The target was a DUF4390 domain-containing protein from unclassified Gemmatimonadota, possibly a single domain of it.

Target sequence: MRRGAGALLAVTVAAGALRAQEVRSPERPVAPRLAVELRRGEDGAVASPLVRAADLLGDGVFESALRNGFPVGFHFRLNLWKDGALFDHHQREVVWDAAVRLDPLTGEYVLLRTGGSVEHFTELANVERALETPFTVDLLPPAGDAGSRFYYVATLDVESLSLSELEEVEAWLRGDLGRAITRRGDVGNALSRGARRLLIRFSGLPRRRLEVRTVTFTP

Starting minibinder sequence: NDYWEDFAREYVQHQMRRFRRIYRILADYVRRLGEEFKRKALEFLNMLFDFIYDKMERWFRLMGVGDDLLREFRRFQRRTLRELRRVR

Structure prediction before any mutation:
């Protein structure tokens, strides 16, 4: 198939899913960072802020996932808040997302962004640089609120799309649950407890959340 | 687009094959353990289906993939649960 990457991915990921859960840690992990730069125009009026990230793959978990063919998603959010005496008021949100995956047929990394753009890279470092390119976000306070104080909150969530959850369920059903059946234990409750344990573990799979808040400003 | 849709199709097919394996194990246990276990097995299997569906829906939205694969997965879910319910 010309799009054999999908078929090869299914086979490769299925065969390697249990082993590909092993994450290569870098010798010196570097924590990802997120920053928002407040800007003003020549007349002193607030301008669209600049958002940038650094070292997005530095802790090794998501780099290892990508190198083993698991897709990784990068979910950026910028929120504008209005400062209030009792509680702050959310104004607006801008979102932009990216997904990255190694194409096993070509050996290239494929970067997809909100809006449909697709880019191909031979080296993962270039994907990271592309994701870390500073981005001006079109998000400004409403014009009618010039006397109010505002701030931005940027968030980034990073997650991988694993294929191994059902393989783990299958292994558990054949192993631990099968043994419980043979020993004539309380199998129904064993199934319910095991299910809860697995879903809790699956919900706790590696995700990275970064959050940064700016100082307050007036428009 | 076409690349991410092909990936999504392979992902759905892979997960459906895994669900068939899980179904076969549960069906075997239902035949040995009876109706109380079957009730819990149906609840368990449906919960797994919903977990995978919710993940697929989130990711396919990001990938720009239409709803056809998600609808196919829901049909597969209903069929598989119906089959397990009928196991004796």
């Amino acid at each position: 198939m010309r799009r054999g990457a999908g078929a090869l991915l299914a086979v490769t990921v299925a065969a390697g899913a249990l082993r590909a859960q092993e994450v290569r840690s870098p010798e010196r992990p570097v924590a990802p960072r997120l920053a928002v730069e407040l800007r003003r125009g020549e007349d002193g009026a607030v301008a669209s802020p600049l958002v940038r990230a650094a070292d997005l793959l530095g802790d090794g978990v998501f780099e290892s996932a990508l190198r083993n063919g698991f897709p990784v998603g990068f979910h950026f959010r910028l929120n504008l808040w209005k400062d209030g005496a009792l509680f702050d008021h959310h104004q607006r949100e801008v979102v932009w997302d990216a997904a990255v995956r190694l194409d096993p047929l070509t050996g290239e990394y494929v970067l997809l962004r909100t809006g449909g753009s697709v880019e191909h890279f031979t080296e993962l470092a270039n994907v990271e640089r592309a994701l870390e390119t500073p981005f001006t976000v079109d998000l400004l306070p409403p014009a009618g609120d010039a006397g109010s104080r505002f701030y931005y909150v940027a968030t980034l969530d990073v997650e991988s799309l694993s294929l191994s959850e059902l393989e783990e369920v299958e292994a558990w059903l054949r192993g631990d649950l099968g043994r419980a059946i043979t020993r004539r234990g309380d199998v129904g409750n064993a199934l319910s407890r095991g299910a809860r344990r697995l879903l809790i573990r699956f919900s706790g799979l590696p995700r990275r959340r970064l959050e940064v808040r700016t100082v307050t400003f007036t428009p | 687009n076409d690349y991410w849709e092909d990936f999504a199709r392979e992902y759905v097919q892979h997960q459906m094959r895994r669900f068939r394996r899980i179904y076969r194990i549960l069906a075997d246990y239902v035949r040995r353990l009876g109706e109380e276990f079957k009730r819990k097995a149906l609840e368990f299997l449906n919960m797994l289906f919903d977990f995978i569906y919710d993940k697929m829906e989130r990711w396919f939205r990001l990938m720009g993939v239409g709803d056809d694969l998600l609808r196919e997965f829901r049909r597969f879910q209903r069929r598989t649960l119906r089959e397990l319910r009928r196991v004796r």

All structures and binding effects here were predicted rather than measured, and they may be mistaken.

Carrying D2R, the first mutant was predicted to bind about as well as the starting design. Asp2, at the beginning of the binder's first helix, had no steady contact with the target. The longer arginine only grazed the target's Arg2, while the binder's Glu10 picked up a contact with target Ala5. The position appeared too peripheral for a charge reversal to matter, and the starting sequence remained the working design.

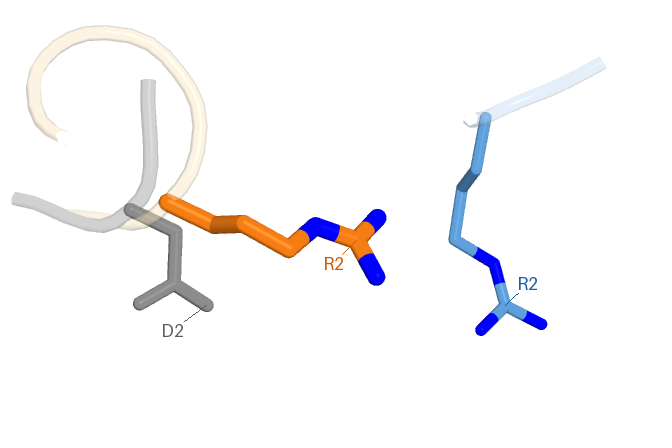
D2R is shown near target Arg2, with the old side chain in gray, the new one in orange and the target in blue. In every panel, a dashed line is a polar contact in that particular model; the text goes by what most predictions agree on, which may be fewer bonds.

Predicted binding after Y29R was about the same. Tyr29, late in the first helix, had hydrogen-bonded to the backbone of target Leu173 and packed against Leu177 and Ile181. Arginine lost Leu177 but kept the hydrogen bond and the Ile181 contact. Its long aliphatic stem and hydrogen-bonding tip probably stood in for the tyrosine ring and hydroxyl. The mutation was not kept.

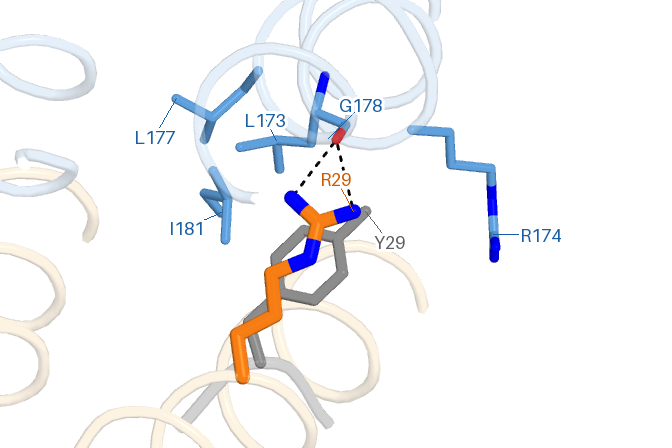
Y29R is shown with target Leu173, Arg174, Leu177, Gly178 and Ile181.

Following R21Y, the binder was expected to hold the target about as tightly as the working design did. Arg21, in the first helix, had formed a salt bridge with target Glu170 but also lay near the like charge of Arg174. Tyrosine still packed on Glu170 and removed both electrostatic interactions, whose effects may have offset each other. The binder's Arg18 also lost its bridge to target Glu167, and its Tyr3 stopped packing on target Arg101. Arg21 was retained.

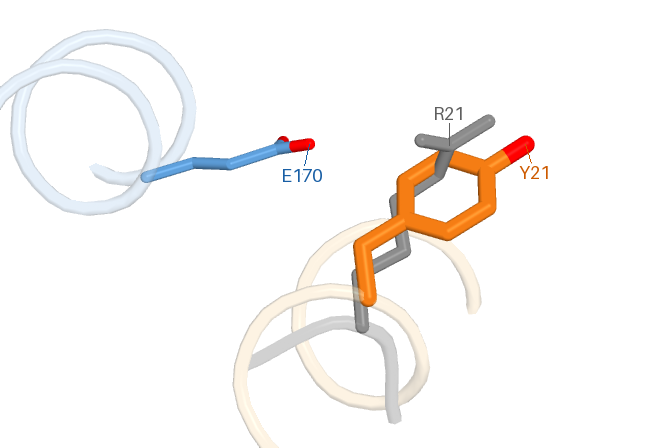
R21Y is shown beside target Glu170.

With R18N, the mutant was essentially unchanged in modelled binding. Arg18, midway along the first helix, had packed on target Leu166 and Glu167 and formed salt bridges with Glu167 and Glu170. The short, neutral asparagine kept only Leu166, and the binder's Gln15 lost its contact with that leucine. The bridges seemed to contribute little, as is common when water competes for charged groups. The working design stayed as it was.

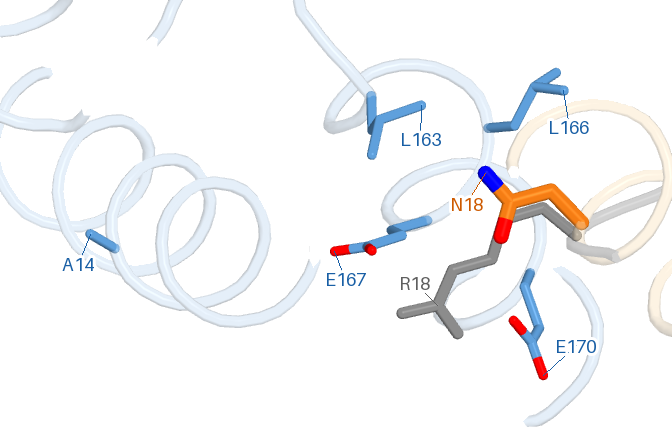
R18N is shown with target Ala14, Leu163, Leu166, Glu167 and Glu170.

Binding after R18K was also computed to be about the same. Lysine preserved the positive charge, the packing on target Leu166 and Glu167, and the salt bridge to Glu167, but gave up the bridge to Glu170. Since asparagine had managed without either bridge, this fitted a position that depended little on charge pairing. Lysine was not adopted.

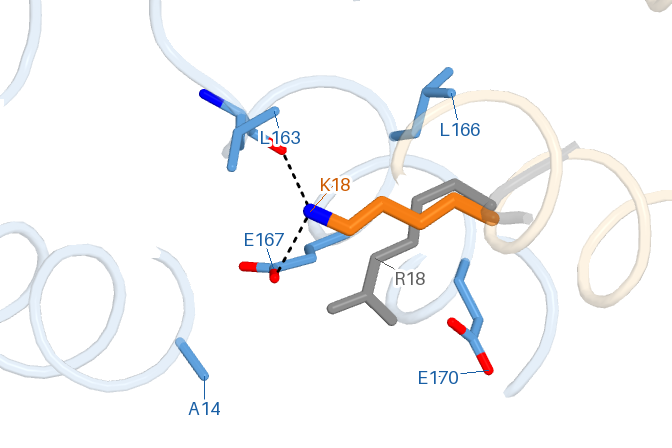
R18K is shown with target Ala14, Leu163, Leu166, Glu167 and Glu170.

Following W4F, the binder was predicted to bind more tightly. Trp4, near the start of the first helix, had rested on Ala99, Arg101 and Leu112 in the target's strands. Phenylalanine kept these and added Val100, suggesting that the smaller ring settled more closely onto the sheet. The binder's neighbouring Tyr3 left target Arg101 and Asp103, losing a hydrogen bond, and moved onto Val118 and His120. The binder's Leu62 also gained target His75, so the benefit may have extended beyond the ring itself. This mutant became the working design.

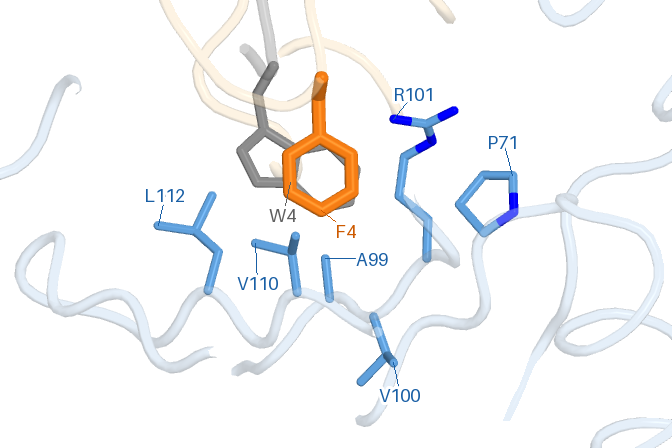
W4F is shown with target Pro71, Ala99, Val100, Arg101, Val110 and Leu112.

Carrying F51A, the binder was about level with the new working design in predicted binding. Phe51, in the second helix, had packed against target Leu199 and Phe202. Alanine lost Leu199 but still touched Phe202, which the binder's Leu48 now reached as well. That new contact may have partly made up for the missing ring. The mutation was not carried forward.

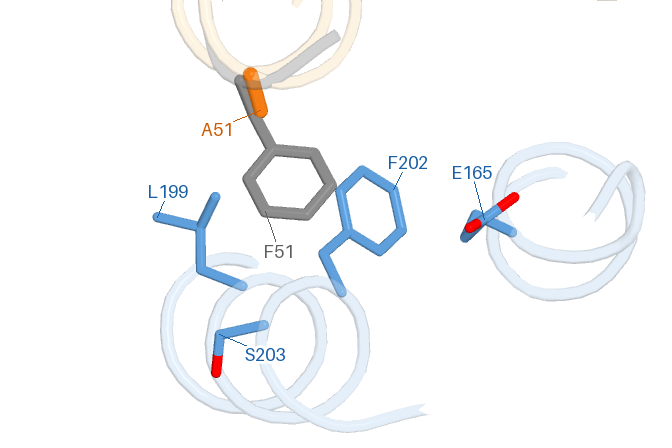
F51A is shown with target Glu165, Leu199, Phe202 and Ser203.

Binding after I52A was predicted to be far weaker. Ile52, the next residue in the second helix, had packed on target Leu166, whereas alanine made no steady target contact. The effect was larger than this modest contact would suggest. Target Leu166 was also surrounded by first-helix residues, including Phe19 and Ile22, so the truncation may have opened a cavity where the binder's helices closed around it. Ile52 was retained.

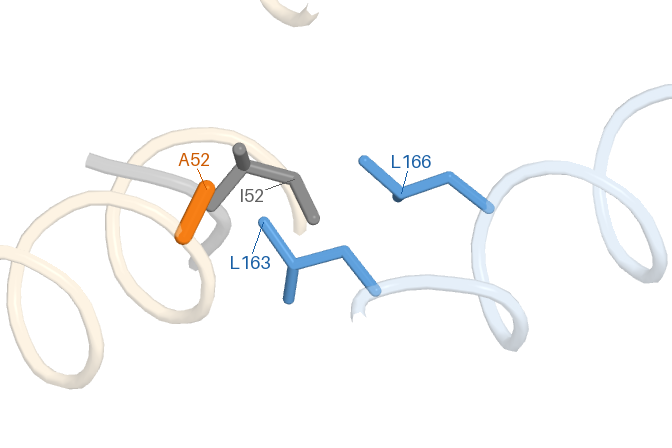
I52A is shown with target Leu163 and Leu166.

Following F19W, the mutant was expected to bind about as tightly as the working design. Phe19 met target Leu166 from the first helix, and tryptophan did the same without finding another partner. There seemed to be room for the larger ring but no further target surface for it to cover. Phe19 stayed.

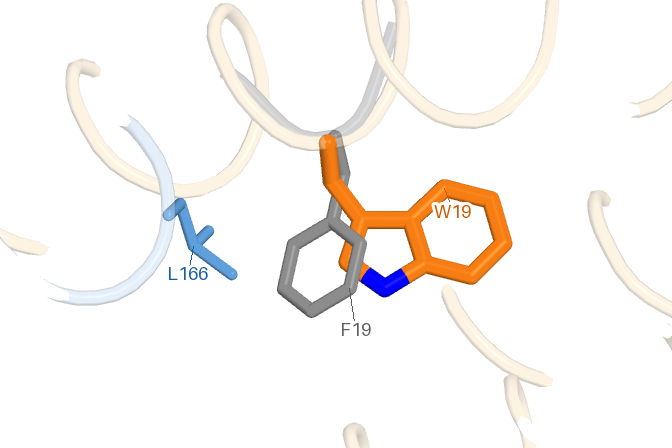
F19W is shown against target Leu166.

With R58L, the binder was impaired in computed binding. Arg58, late in the second helix, had formed a salt bridge with Glu159 on a target strand. Leucine, shorter and uncharged, made only a glancing contact with that glutamate. A hydrogen bond from the binder's Tyr11 to the backbone of target Ser162 appeared but did not make up the difference. Unlike the bridges at position 18, this charge pair seemed to matter, and Arg58 was kept.

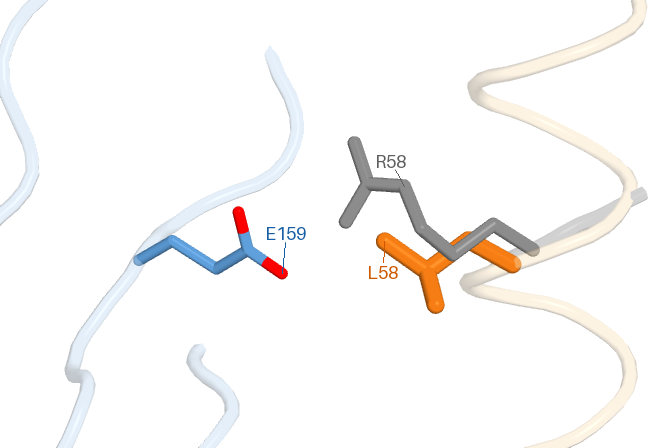
R58L is shown beside target Glu159.

Modelled binding after Y29H was weaker. Histidine kept the contact with target Ile181 but lost both the packing on Leu177 and the hydrogen bond to the Leu173 backbone, although the binder's Tyr11 again bonded to target Ser162. Arginine at position 29 had also lost Leu177, at no evident cost, which pointed to the Leu173 hydrogen bond as the important difference. Histidine was probably too short to make it, and the working design kept Tyr29.

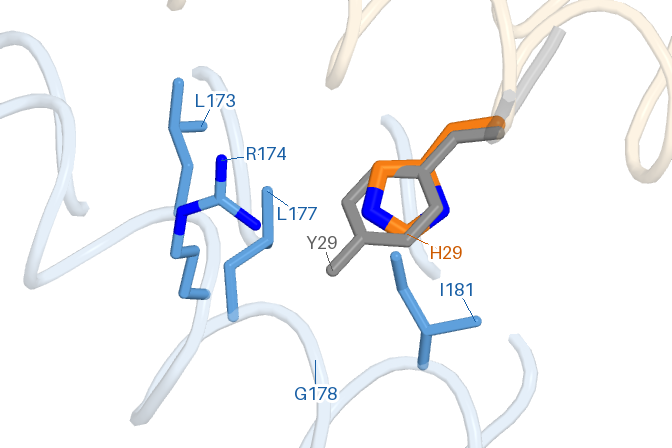
Y29H is shown with target Leu173, Arg174, Leu177, Gly178 and Ile181.

Following F4L, the binder was predicted to bind much less tightly. Phe4 had covered target Ala99, Val100, Arg101 and Leu112, and leucine reached only Leu112. The binder's Tyr3 also lost target Val118 and His120, and its Leu62 lost His75, while the hydrogen bond from Tyr11 to target Ser162 reappeared. Both aromatic residues had done better here, so the site seemed to need a broad, flat ring beyond simple hydrophobicity. The mutant was set aside.

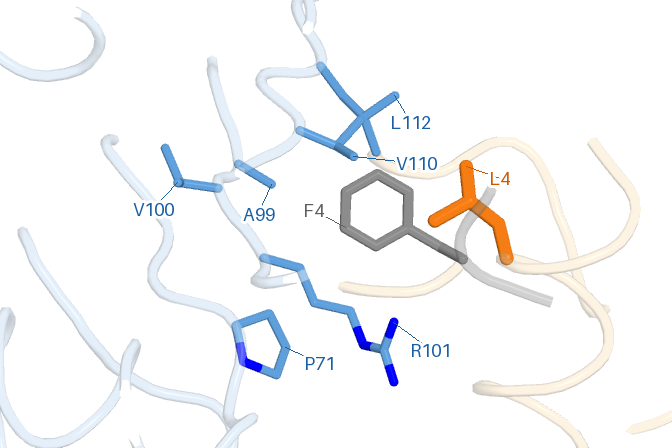
F4L is shown with target Pro71, Ala99, Val100, Arg101, Val110 and Leu112.

Carrying Y3V, the mutant was improved in predicted binding. In the working design, Tyr3 had lain on target Val110, Val118 and His120. Valine kept Val110 and exchanged the others for Arg101 and Asp103, and its backbone formed a hydrogen bond with Arg101. The compact side chain probably let the tip of the first helix sit closer to the sheet, where the main chain could take part in binding. This mutant, with both Val3 and Phe4, became the working design.

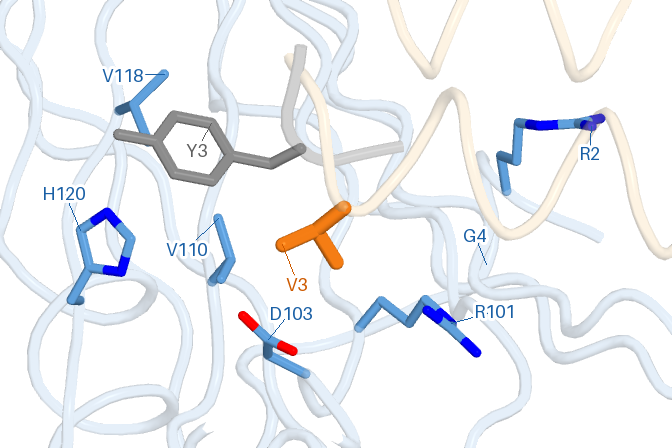
Y3V is shown with target Arg2, Gly4, Arg101, Asp103, Val110, Val118 and His120.

Binding after F7K was computed to be far weaker. Phe7, a helical turn beyond Phe4, had packed among target Phe70, Pro71, Arg101 and Leu161. Lysine merely brushed Gly69 and Arg101. The binder's Val3 also lost its hydrogen bond to Arg101 and its contact with Asp103, and Phe4 lost target Val100. Placing a flexible cation in a largely nonpolar site, next to an arginine, probably loosened this whole end of the helix. Phe7 was retained.

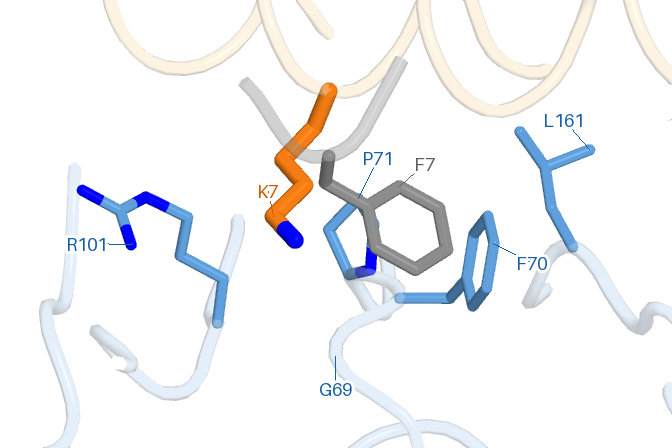
F7K is shown with target Gly69, Phe70, Pro71, Arg101 and Leu161.

Following R18E, the binder was expected to bind about as tightly as the working design. Glutamate still packed on target Leu166, but it lost the salt bridges to Glu167 and Glu170 and put a negative charge near the latter. Positive, neutral and negative side chains had now all been tolerated at position 18, suggesting that their polar ends were well solvated. The mutation was not taken up.

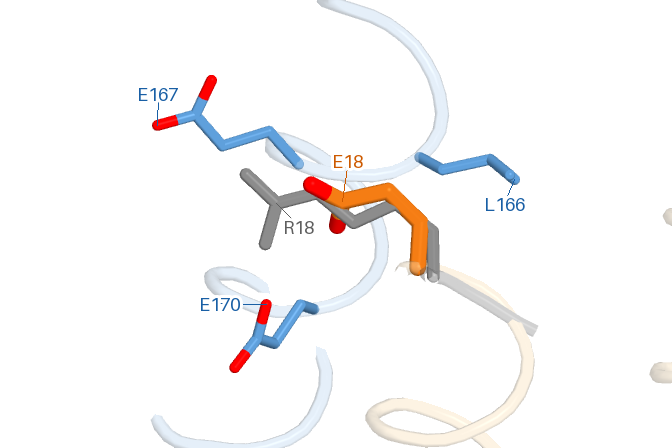
R18E is shown with target Leu166, Glu167 and Glu170.

With F4L, this time alongside Val3, the binder was severely impaired in modelled binding. In this background Phe4 had touched target Val110 as well as Ala99, Val100, Arg101 and Leu112, and leucine again held only Leu112. The binder's Val3 stopped packing on target Arg101 and its Met63 lost Pro71, while its Tyr11 once more bonded to target Ser162. The preference for a ring thus held with either neighbour at position 3, and Phe4 stayed.

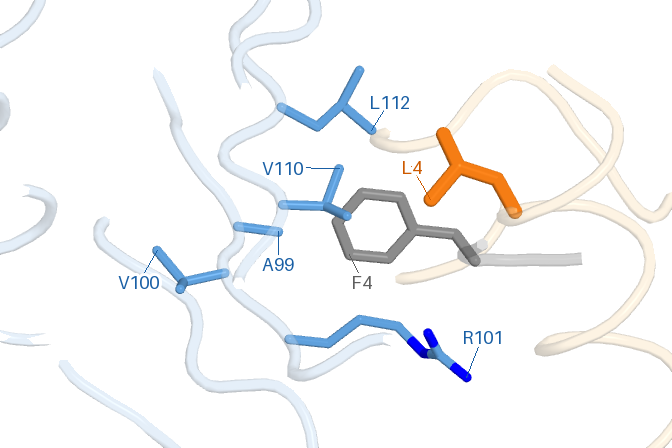
F4L is shown with target Ala99, Val100, Arg101, Val110 and Leu112.

Predicted binding after Y11H was weaker. Tyr11, in the first helix, had packed on Leu161 and Leu163 in a target loop. Histidine touched the same residues, so the contacts alone did not explain the loss. A smaller, more polar ring may have covered these leucines less well. Tyr11 was kept.

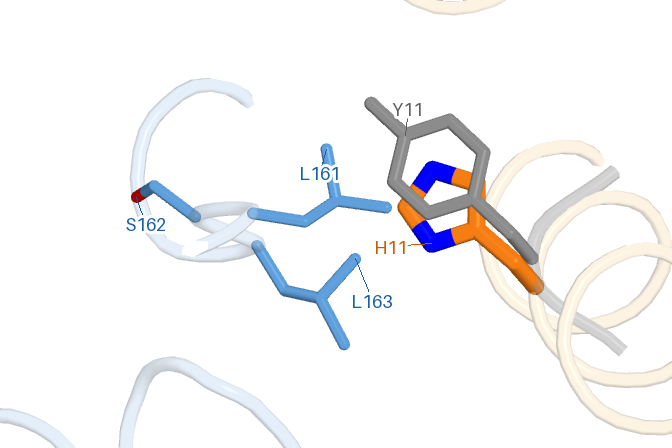
Y11H is shown with target Leu161, Ser162 and Leu163.

Following L62M, the mutant was predicted to bind less tightly. Leu62, near the end of the second helix, had packed on His75, Asp97 and Ala99 of the target's sheet. Methionine kept these and added Gly73 and Ala98, so lost contacts could not account for the result. Its more flexible side chain may have been costlier to fix in place, or simply fitted less well. Leu62 was retained.

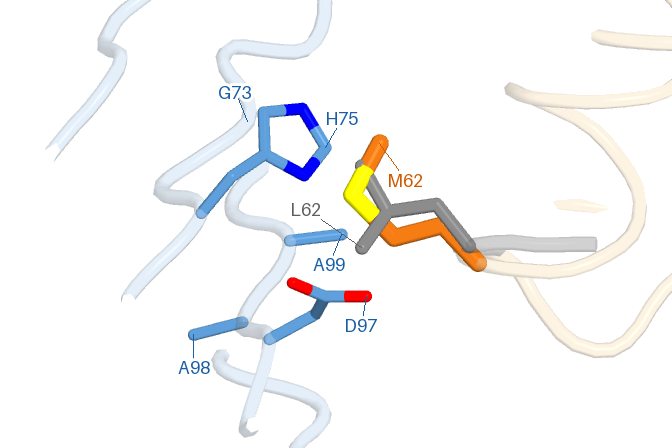
L62M is shown with target Gly73, His75, Asp97, Ala98 and Ala99.

The best design overall carried W4F and Y3V. It was predicted to bind far better than the starting design, and its interface was modelled with confidence.

Final sequence: NDVFEDFAREYVQHQMRRFRRIYRILADYVRRLGEEFKRKALEFLNMLFDFIYDKMERWFRLMGVGDDLLREFRRFQRRTLRELRRVR

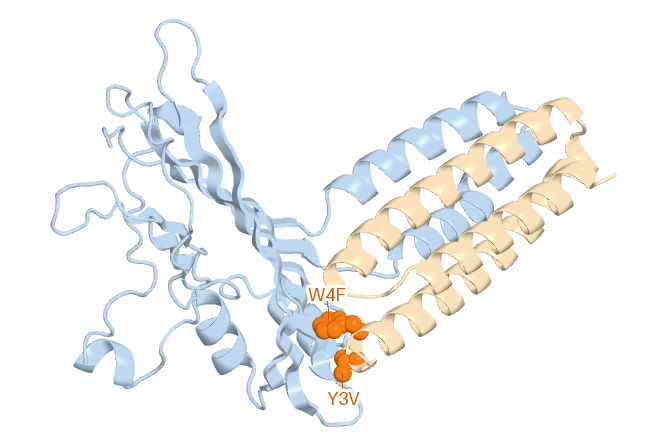
The final complex is shown with the target in pale blue, the binder in pale orange and the side chains that differ from the start as orange spheres.

Against this target, the predictions favored a close fit between the start of the binder's first helix and the target's sheet around Ala99, Arg101 and Leu112. That meant a compact valine at binder position 3 and an aromatic ring at position 4, with phenylalanine ahead of tryptophan and well ahead of leucine. They also favored Phe7 against target Phe70, Pro71 and Leu161, and Tyr11 over the target's loop leucines. Along the target's helical surface, position 52 appeared to need the hydrophobic bulk of isoleucine at Leu166, and position 29 a hydrogen-bond donor long enough to reach the Leu173 backbone, such as tyrosine or arginine. Late in the second helix, Arg58 was favored opposite target Glu159, and Leu62 on the sheet.

The substitutions tried at binder positions 2, 18, 19, 21 and 51 made little predicted difference. The binder's Ile22, Phe44 and Trp59 made broad contacts but were never mutated, so their importance remained untested. The predictions argued against losing the rings at positions 4 and 7, truncating Ile52, removing the charge at 58, or placing histidine at 11 or 29 or methionine at 62. Overall, they favored well-fitted nonpolar side chains and a few well-placed polar interactions over simply adding contacts.